# A helical minibinder on the surface of VapC

The surface covered by the binder in this work was a stretch of helices and connecting loops on ribonuclease VapC, a bacterial protein. The binder was an 81-residue miniprotein with three helices.

Target sequence: MTAVDTNILLDLFGADARFGSRSKEGVRNSLAKGRLVACEVVWAEVAGFFASPAAAREAMGRLGVEFEAVDLETALTASAAWKTYRDRGGRRERVVADFLIGAHALHQADRLLTRDRGFYRTYFSRLKVIDPVRE

Starting binder: GDDDDEAREALARRLEEKMENILQALIREADGDPEMLEVVRQAKEAFAEFKRRAPEMDEAELRAFYEAFQKATEPYLIDLR

Predicted structure:
Amino acid sequence: MTAVDTNILLDLFGADARFGSRSKEGVRNSLAKGRLVACEVVWAEVAGFFASPAAAREAMGRLGVEFEAVDLETALTASAAWKTYRDRGGRRERVVADFLIGAHALHQADRLLTRDRGFYRTYFSRLKVIDPVRE
Amino acid sequence: GDDDDEAREALARRLEEKMENILQALIREADGDPEMLEVVRQAKEAFAEFKRRAPEMDEAELRAFYEAFQKATEPYLIDLR
Repeated sequence: MTAVDTNILLDLFGADARFGSRSKEGVRNSLAKGRLVACEVVWAEVAGFFASPAAAREAMGRLGVEFEAVDLETALTASAAWKTYRDRGGRRERVVADFLIGAHALHQADRLLTRDRGFYRTYFSRLKVIDPVRE
Repeated sequence: GDDDDEAREALARRLEEKMENILQALIREADGDPEMLEVVRQAKEAFAEFKRRAPEMDEAELRAFYEAFQKATEPYLIDLR
């Protein structure tokens, strides 16, 4: 089971000139291994790309992305990781949403498909991270 | 007003860029497939029509045109078969 990050889905739905083909291949490979899931943070961010919630729902369904909600243990892990980031002087505009995505993949999936490999490896060191562009 | 015209033009440019990216992805994916080549031909015609009509469309019309284009092309763009 693979959790997918927002950037991968936007590369695909937006036909990103640089990353679109690699991200599409990453999604294809993930679906060959099992279910493809995304938490409510990813769904919310991807839905903003579309003209309506109905359009987002149809597109995600056609692609085969399943909704899987963040559970309590995931939320608490995300908070701990976010605190570590802030304690290390993390002044970039990283919001708790990024940590929810990482924690969800860690607890509720087998791996995370994302282009943000460095961030997730730093704050979720036991998480398997697949970056379809860097391989 | 001038601000409204500037916002409309920025939207039109942004939507044109998105449509061009989709068209180029469809061209790359076609690889001689007759069904995909027909999709590419129709997408090229729609893109040309958008560029021709965009100066005369308001924001709602621009978004509606883009939504129709996206809806027509997306199944072929995300086809993983």

All structures and binding outcomes here were computed, and none was measured. Each mutant was built from the parent sequence, meaning the best design at that point, and compared with it. The starting binder could not be placed on the target with any confidence.

## The binder's helices and tail

K71F in helix 3 of the binder produced looser predicted binding than the parent sequence. Neither the lysine nor the phenylalanine version settled into a reliable position, so the comparison was uncertain and no contact could explain it. The change was dropped.

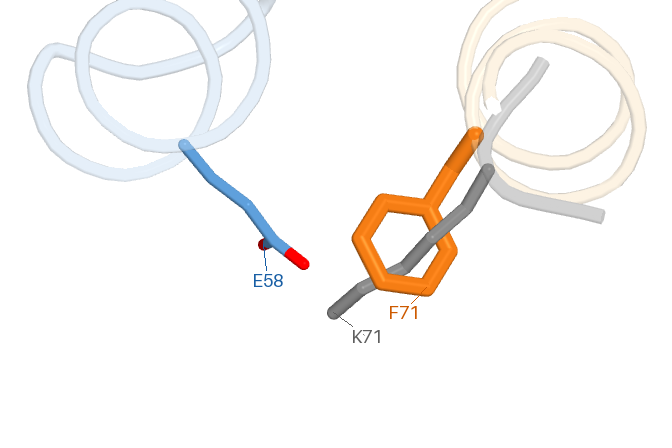
K71F near target E58, with the old side chain in gray, the new one in orange and the target's residues in blue. Dashes in these pictures mark polar contacts in a single prediction; the text counts only contacts that most of the models share.

Within the binder, the combined changes L15I, E45A and I78T decreased its predicted affinity. They fell in helices 1, 2 and 3 respectively. The docking remained too doubtful to blame any of them, and the parent sequence stayed.

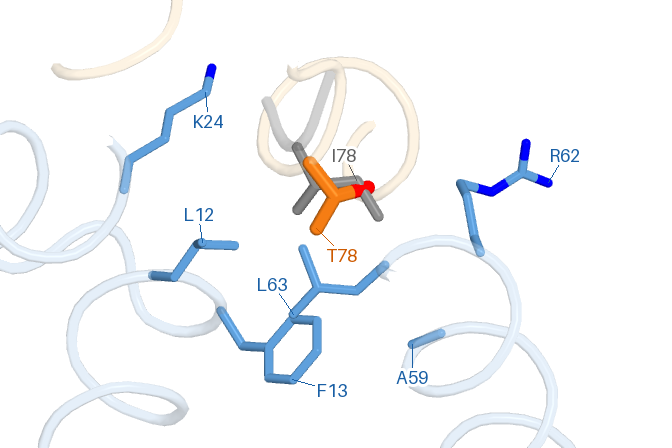
I78T with target L12, F13, K24, A59, R62 and L63.

According to the model, A25V, E29Y and D79H together likely diminished binding. The mutant added bulk to helix 1 and removed acidic side chains there and in the C-terminal loop. Again there was no trustworthy interface to interpret, and it was set aside.

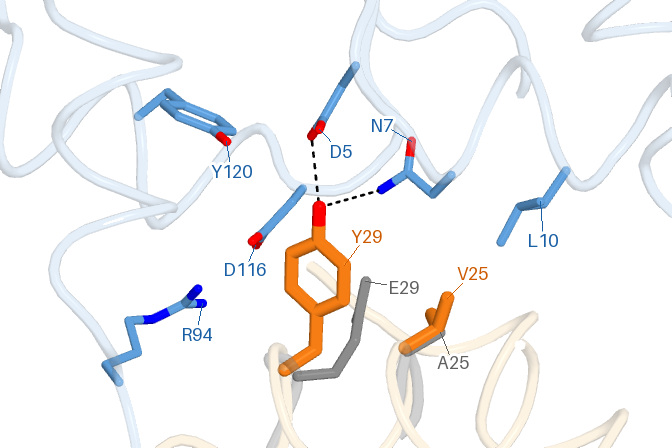
E29Y and A25V, with the old binder laid onto the new pose, shown with target D5, N7, L10, R94, D116 and Y120.

The mutant carrying E74D and D79Y was predicted to be a weaker binder than its parent. It shortened an acidic side chain in helix 3 and put an aromatic ring in the tail, but its position on the target was still unresolved. Neither change was kept.

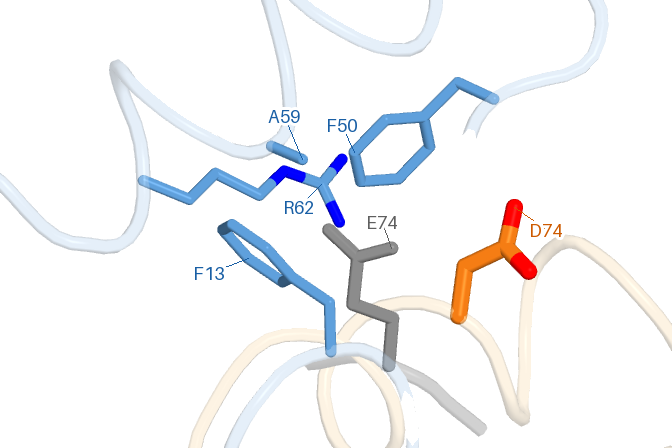
E74D with target F13, F50, A59 and R62.

## Along binder helix 3

When Y66W was applied, contact with the target was expected to strengthen. The binder now took up a credible position, with its new tryptophan resting against target F49. The broader indole ring plausibly offered this phenylalanine more nonpolar surface than tyrosine had, although the tyrosine's own contacts were unknown. Y66W entered the parent sequence.

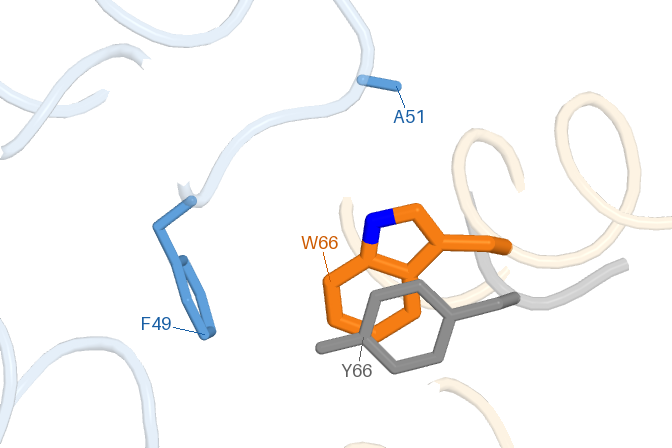
Y66W with target F49 and A51.

E74I produced tighter predicted binding than the parent sequence. The binder's glutamate had lain against target A59 and formed a salt bridge with R62, whereas the isoleucine only grazed F13, F50 and A59. Such light contacts did not explain the gain by themselves. One reading was that burying a carboxylate beside these nonpolar residues had cost more than the salt bridge repaid. E74I was carried forward.

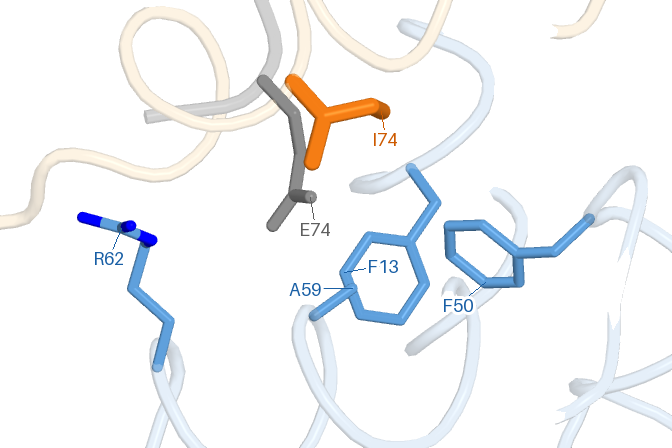
E74I with target F13, F50, A59 and R62.

Together, E67D and I78T increased the binder's predicted affinity. The shorter aspartate kept the glutamate's contact with target A51. Binder I78 had reached target L12, F13, R62 and L63, while threonine retained only F13 and L63. Binder N21 also lost its packing against target A15, as did binder L77 against F13 and A15.

The contacts therefore gave no reason for the improvement, and neither change could be credited alone. I78T had appeared earlier in a less favorable mutant, but with different partners and no dependable pose. Both changes joined the parent sequence.

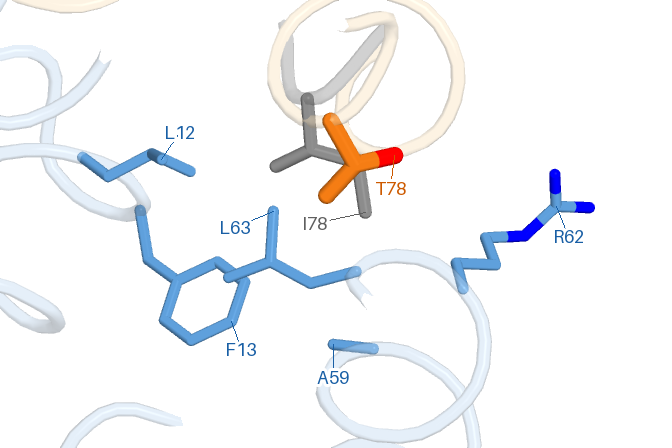
I78T with target L12, F13, A59, R62 and L63.

## Helix 1, the middle of helix 3 and the tail

By the model's account, E29D likely had almost no effect on binding. The glutamate in binder helix 1 had formed a salt bridge with target K24, which the shorter aspartate only brushed. That ion pair apparently contributed little, as is common where charges remain exposed to water. The parent sequence kept E29.

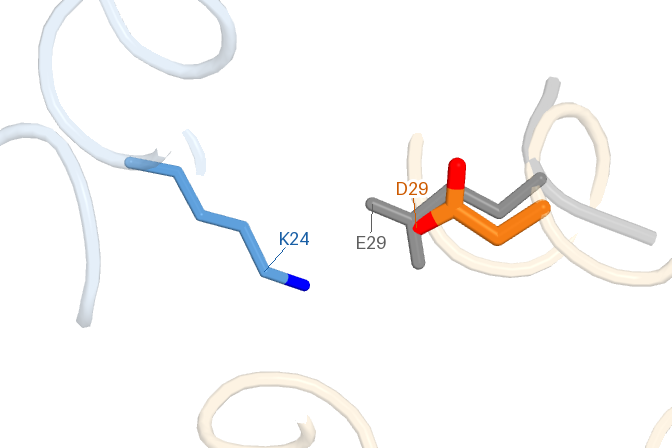
E29D with target K24.

The mutant with R63L, Q70M and I74R was predicted to be by far the weaker binder, and it could no longer be docked reliably. In the parent, binder R63 had merely skimmed target A51. Binder Q70 had hydrogen-bonded to the backbone of target F49 and A51 while leaning on F50, and I74 by now sat against target F50 and A59.

Methionine could not replace the amide's hydrogen bonds, and arginine brought a charge to a nonpolar patch near target R62. Either could have done the damage, but they were not separated. All three changes were discarded.

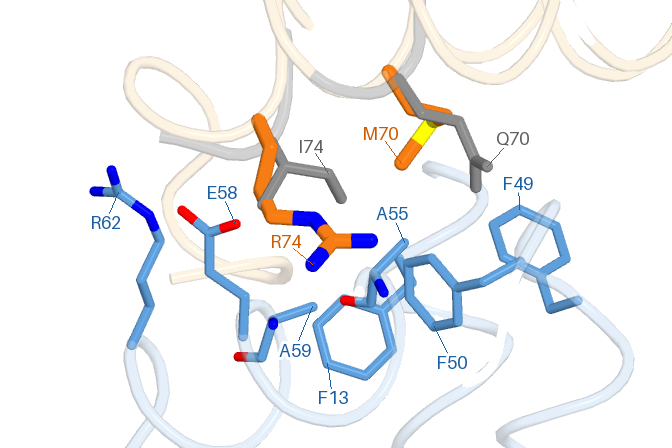
I74R and Q70M, laid onto the earlier design's pose, with target F13, F49, F50, A55, E58, A59 and R62.

With Q70W, contact with the target was expected to weaken sharply. The model lost its well-defined complex, and this time binder position 70 alone was responsible. Glutamine's slender amide can both donate and accept hydrogen bonds, which suited the backbone of target F49 and A51. A rigid indole probably could neither reproduce those bonds nor fit beside F50. Q70 was retained.

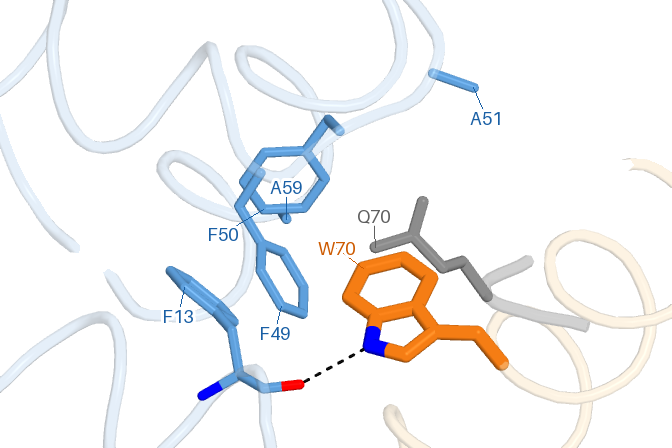
Q70W with target F13, F49, F50, A51 and A59.

K18E and L80A together produced much looser predicted binding, with no convincing placement. K18 in binder helix 1 had lain against target F49. In the tail, binder L80 had contacted target K24 and L63, with a hydrogen bond from its backbone to R28. Glutamate put a negative charge near an aromatic ring, while alanine removed most of the side chain that may have held the tail in place. Their shares of the loss were unknown, and neither was kept.

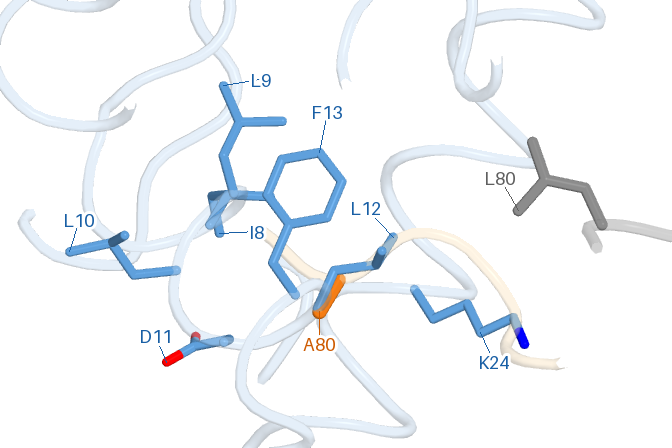
L80A, laid onto the earlier design's pose, with target I8, L9, L10, D11, L12, F13 and K24.

## Positions facing the target's loops and the A54–R62 helix

The changes N21D, M36R and K71F increased the binder's predicted affinity. Binder N21 had lightly touched target G14, A15 and A17, and aspartate still grazed the first two. Position 36 in helix 2 made no lasting contact as either residue. Binder K71 had made none either, but F71 lay across target A54, A55 and E58. Elsewhere, binder D67 gained a hydrogen bond to target S52, I74 reached A55, and T78 reached R62.

Small alanines leave room for a ring to lie flat on a helix, so F71 was a plausible contributor, though it was not isolated here. Alone in the starting binder it had been unfavorable, suggesting that any benefit depended on helix 3 already being seated. All three changes were carried forward.

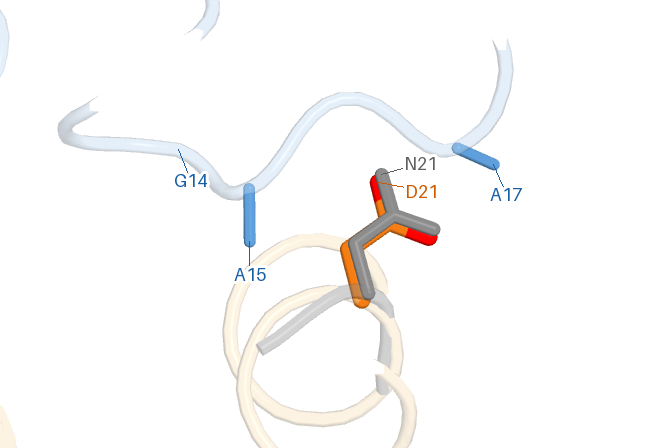
N21D with target G14, A15 and A17.

In the model, K18A, Q70A and P75R likely diminished binding severely, leaving the binder's position uncertain. The alanines stripped away the side chain of binder K18, which had met target F49, and the amide of Q70, which had bonded to the backbone of F49 and A51. Binder P75 had rested against target R62, where an arginine might be repelled. The result was consistent with the importance of Q70 without isolating it, and the mutant was dropped.

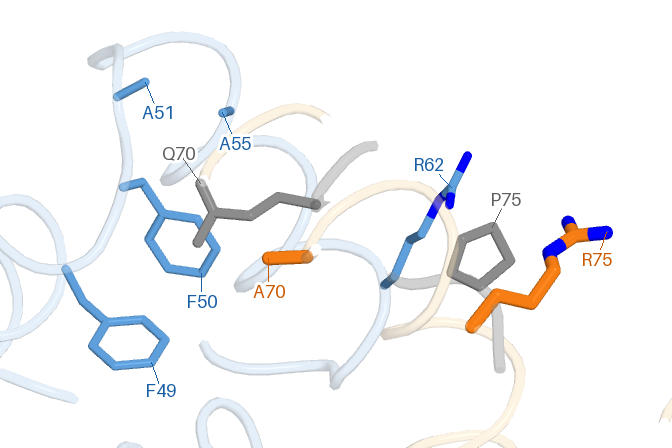
Q70A and P75R with target F49, F50, A51, A55 and R62.

The K18P mutant was predicted to be a stronger binder than its parent. Proline kept the lysine's contact with target F49, and binder I22 newly met target G14. Proline usually disturbs a helix, but here its nonpolar ring may have suited F49 while a small shift in helix 1 brought I22 closer. Glutamate and alanine at this position had been tried only alongside other changes, so they offered no clean comparison. K18P became part of the parent sequence.

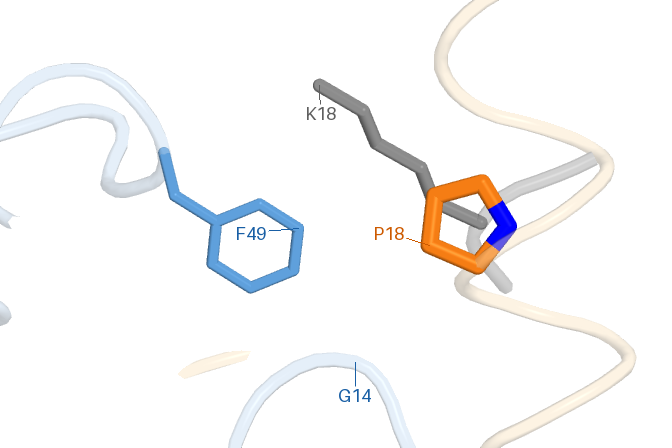
K18P with target G14 and F49.

## The target's A51–S52 loop and binder helix 2

When D67Q was applied, contact with the target was expected to weaken greatly. Binder D67 had sat against target A51 and hydrogen-bonded to S52, whereas the glutamine mutant had no reliable pose. Length alone was an unlikely cause, since glutamate had earlier supported a credible complex. Loss of the negative charge seemed the better explanation, and D67 stayed.

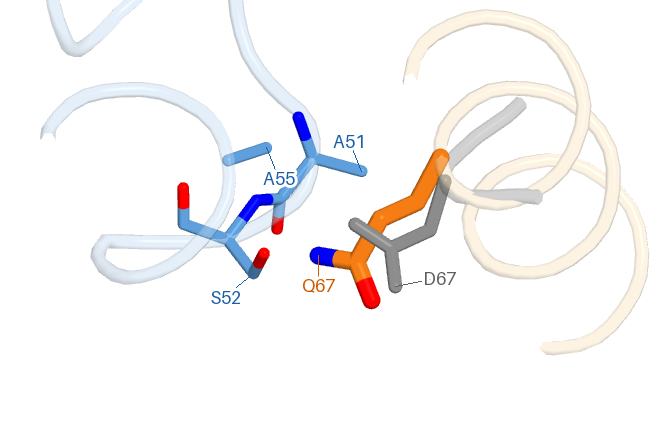
D67Q, laid onto the earlier design's pose, with target A51, S52 and A55.

D67I produced far looser predicted binding than the parent sequence, again without a dependable placement. Isoleucine might have covered target A51, but its side chain could not hydrogen-bond to S52. Taken with the glutamine result, this suggested that this edge of the target's loop preferred a carboxylate. The change was discarded.

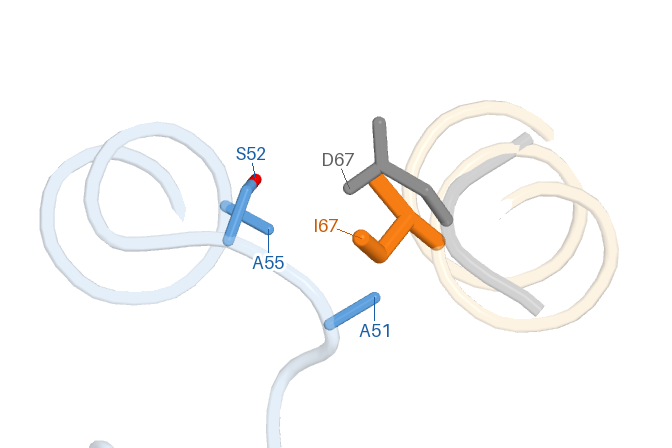
D67I, laid onto the earlier design's pose, with target A51, S52 and A55.

Within the binder, E56R left predicted affinity essentially unaltered. Neither side chain at this helix 2 position made a persistent contact with the target, which probably explained why reversing the charge mattered so little. The parent sequence was kept.

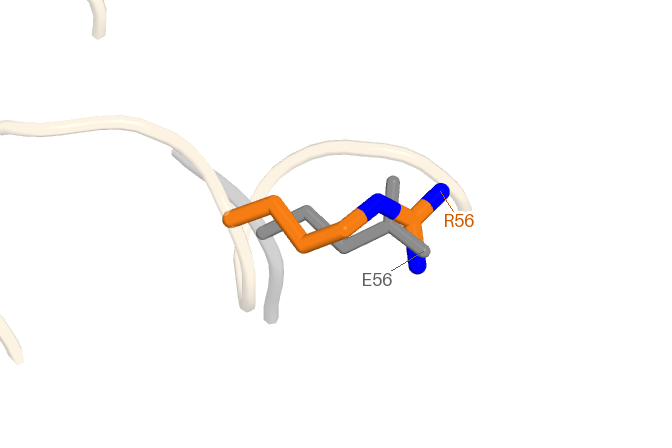
E56R, with no target residue close enough to be drawn.

## The assembled interface

The best design was the K18P mutant, which also carried N21D, M36R, Y66W, E67D, K71F, I74 from E74I, and I78T. It had a confidently modelled interface and was predicted to bind far better than the starting binder.

Final binder: GDDDDEAREALARRLEEPMEDILQALIREADGDPERLEVVRQAKEAFAEFKRRAPEMDEAELRAFWDAFQFATIPYLTDLR

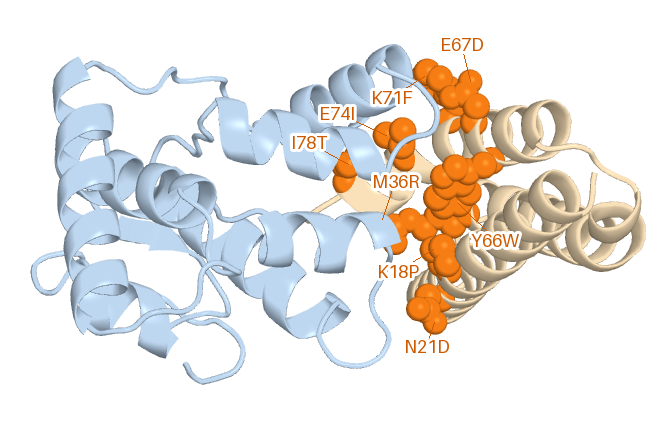
The whole final complex, with the target in pale blue, the binder in pale orange and the side chains that differ from the start as orange spheres.

The predictions favored a binder whose third helix gripped the target's F49–S52 segment through both packing and hydrogen bonds. This called for a large aromatic at binder position 66, where tryptophan covered target F49 and A51 and bonded to the F49 backbone. It also called for an acidic residue at 67, aspartate in the best design, facing target S52, and glutamine at 70 to pair with the backbone of F49 and A51.

Further along, the models favored mostly nonpolar contact. Binder F71 covered target A54, A55 and E58, and I74 lay among F50, A55, E58 and A59. Binder P75 met target R62, and T78 met F13, R62 and L63. From helix 1, P18 and I22 contacted target F49 and G14. The tail lay against target K24, R28 and L63 through L80, with backbone hydrogen bonds from binder D79 to K24 and L80 to R28. The separate contributions of positions 71, 75, 78 and 80 to this interface remained untested.

The clearest things to avoid, by these predictions, were neutral replacements for binder D67 and a bulky aromatic in place of Q70. A charge at 74 also looked unfavorable, and with less certainty so did arginine at 75 or a trimmed side chain at 80. The salt bridge from binder E29 to target K24 and the charge at binder position 56 appeared to matter little.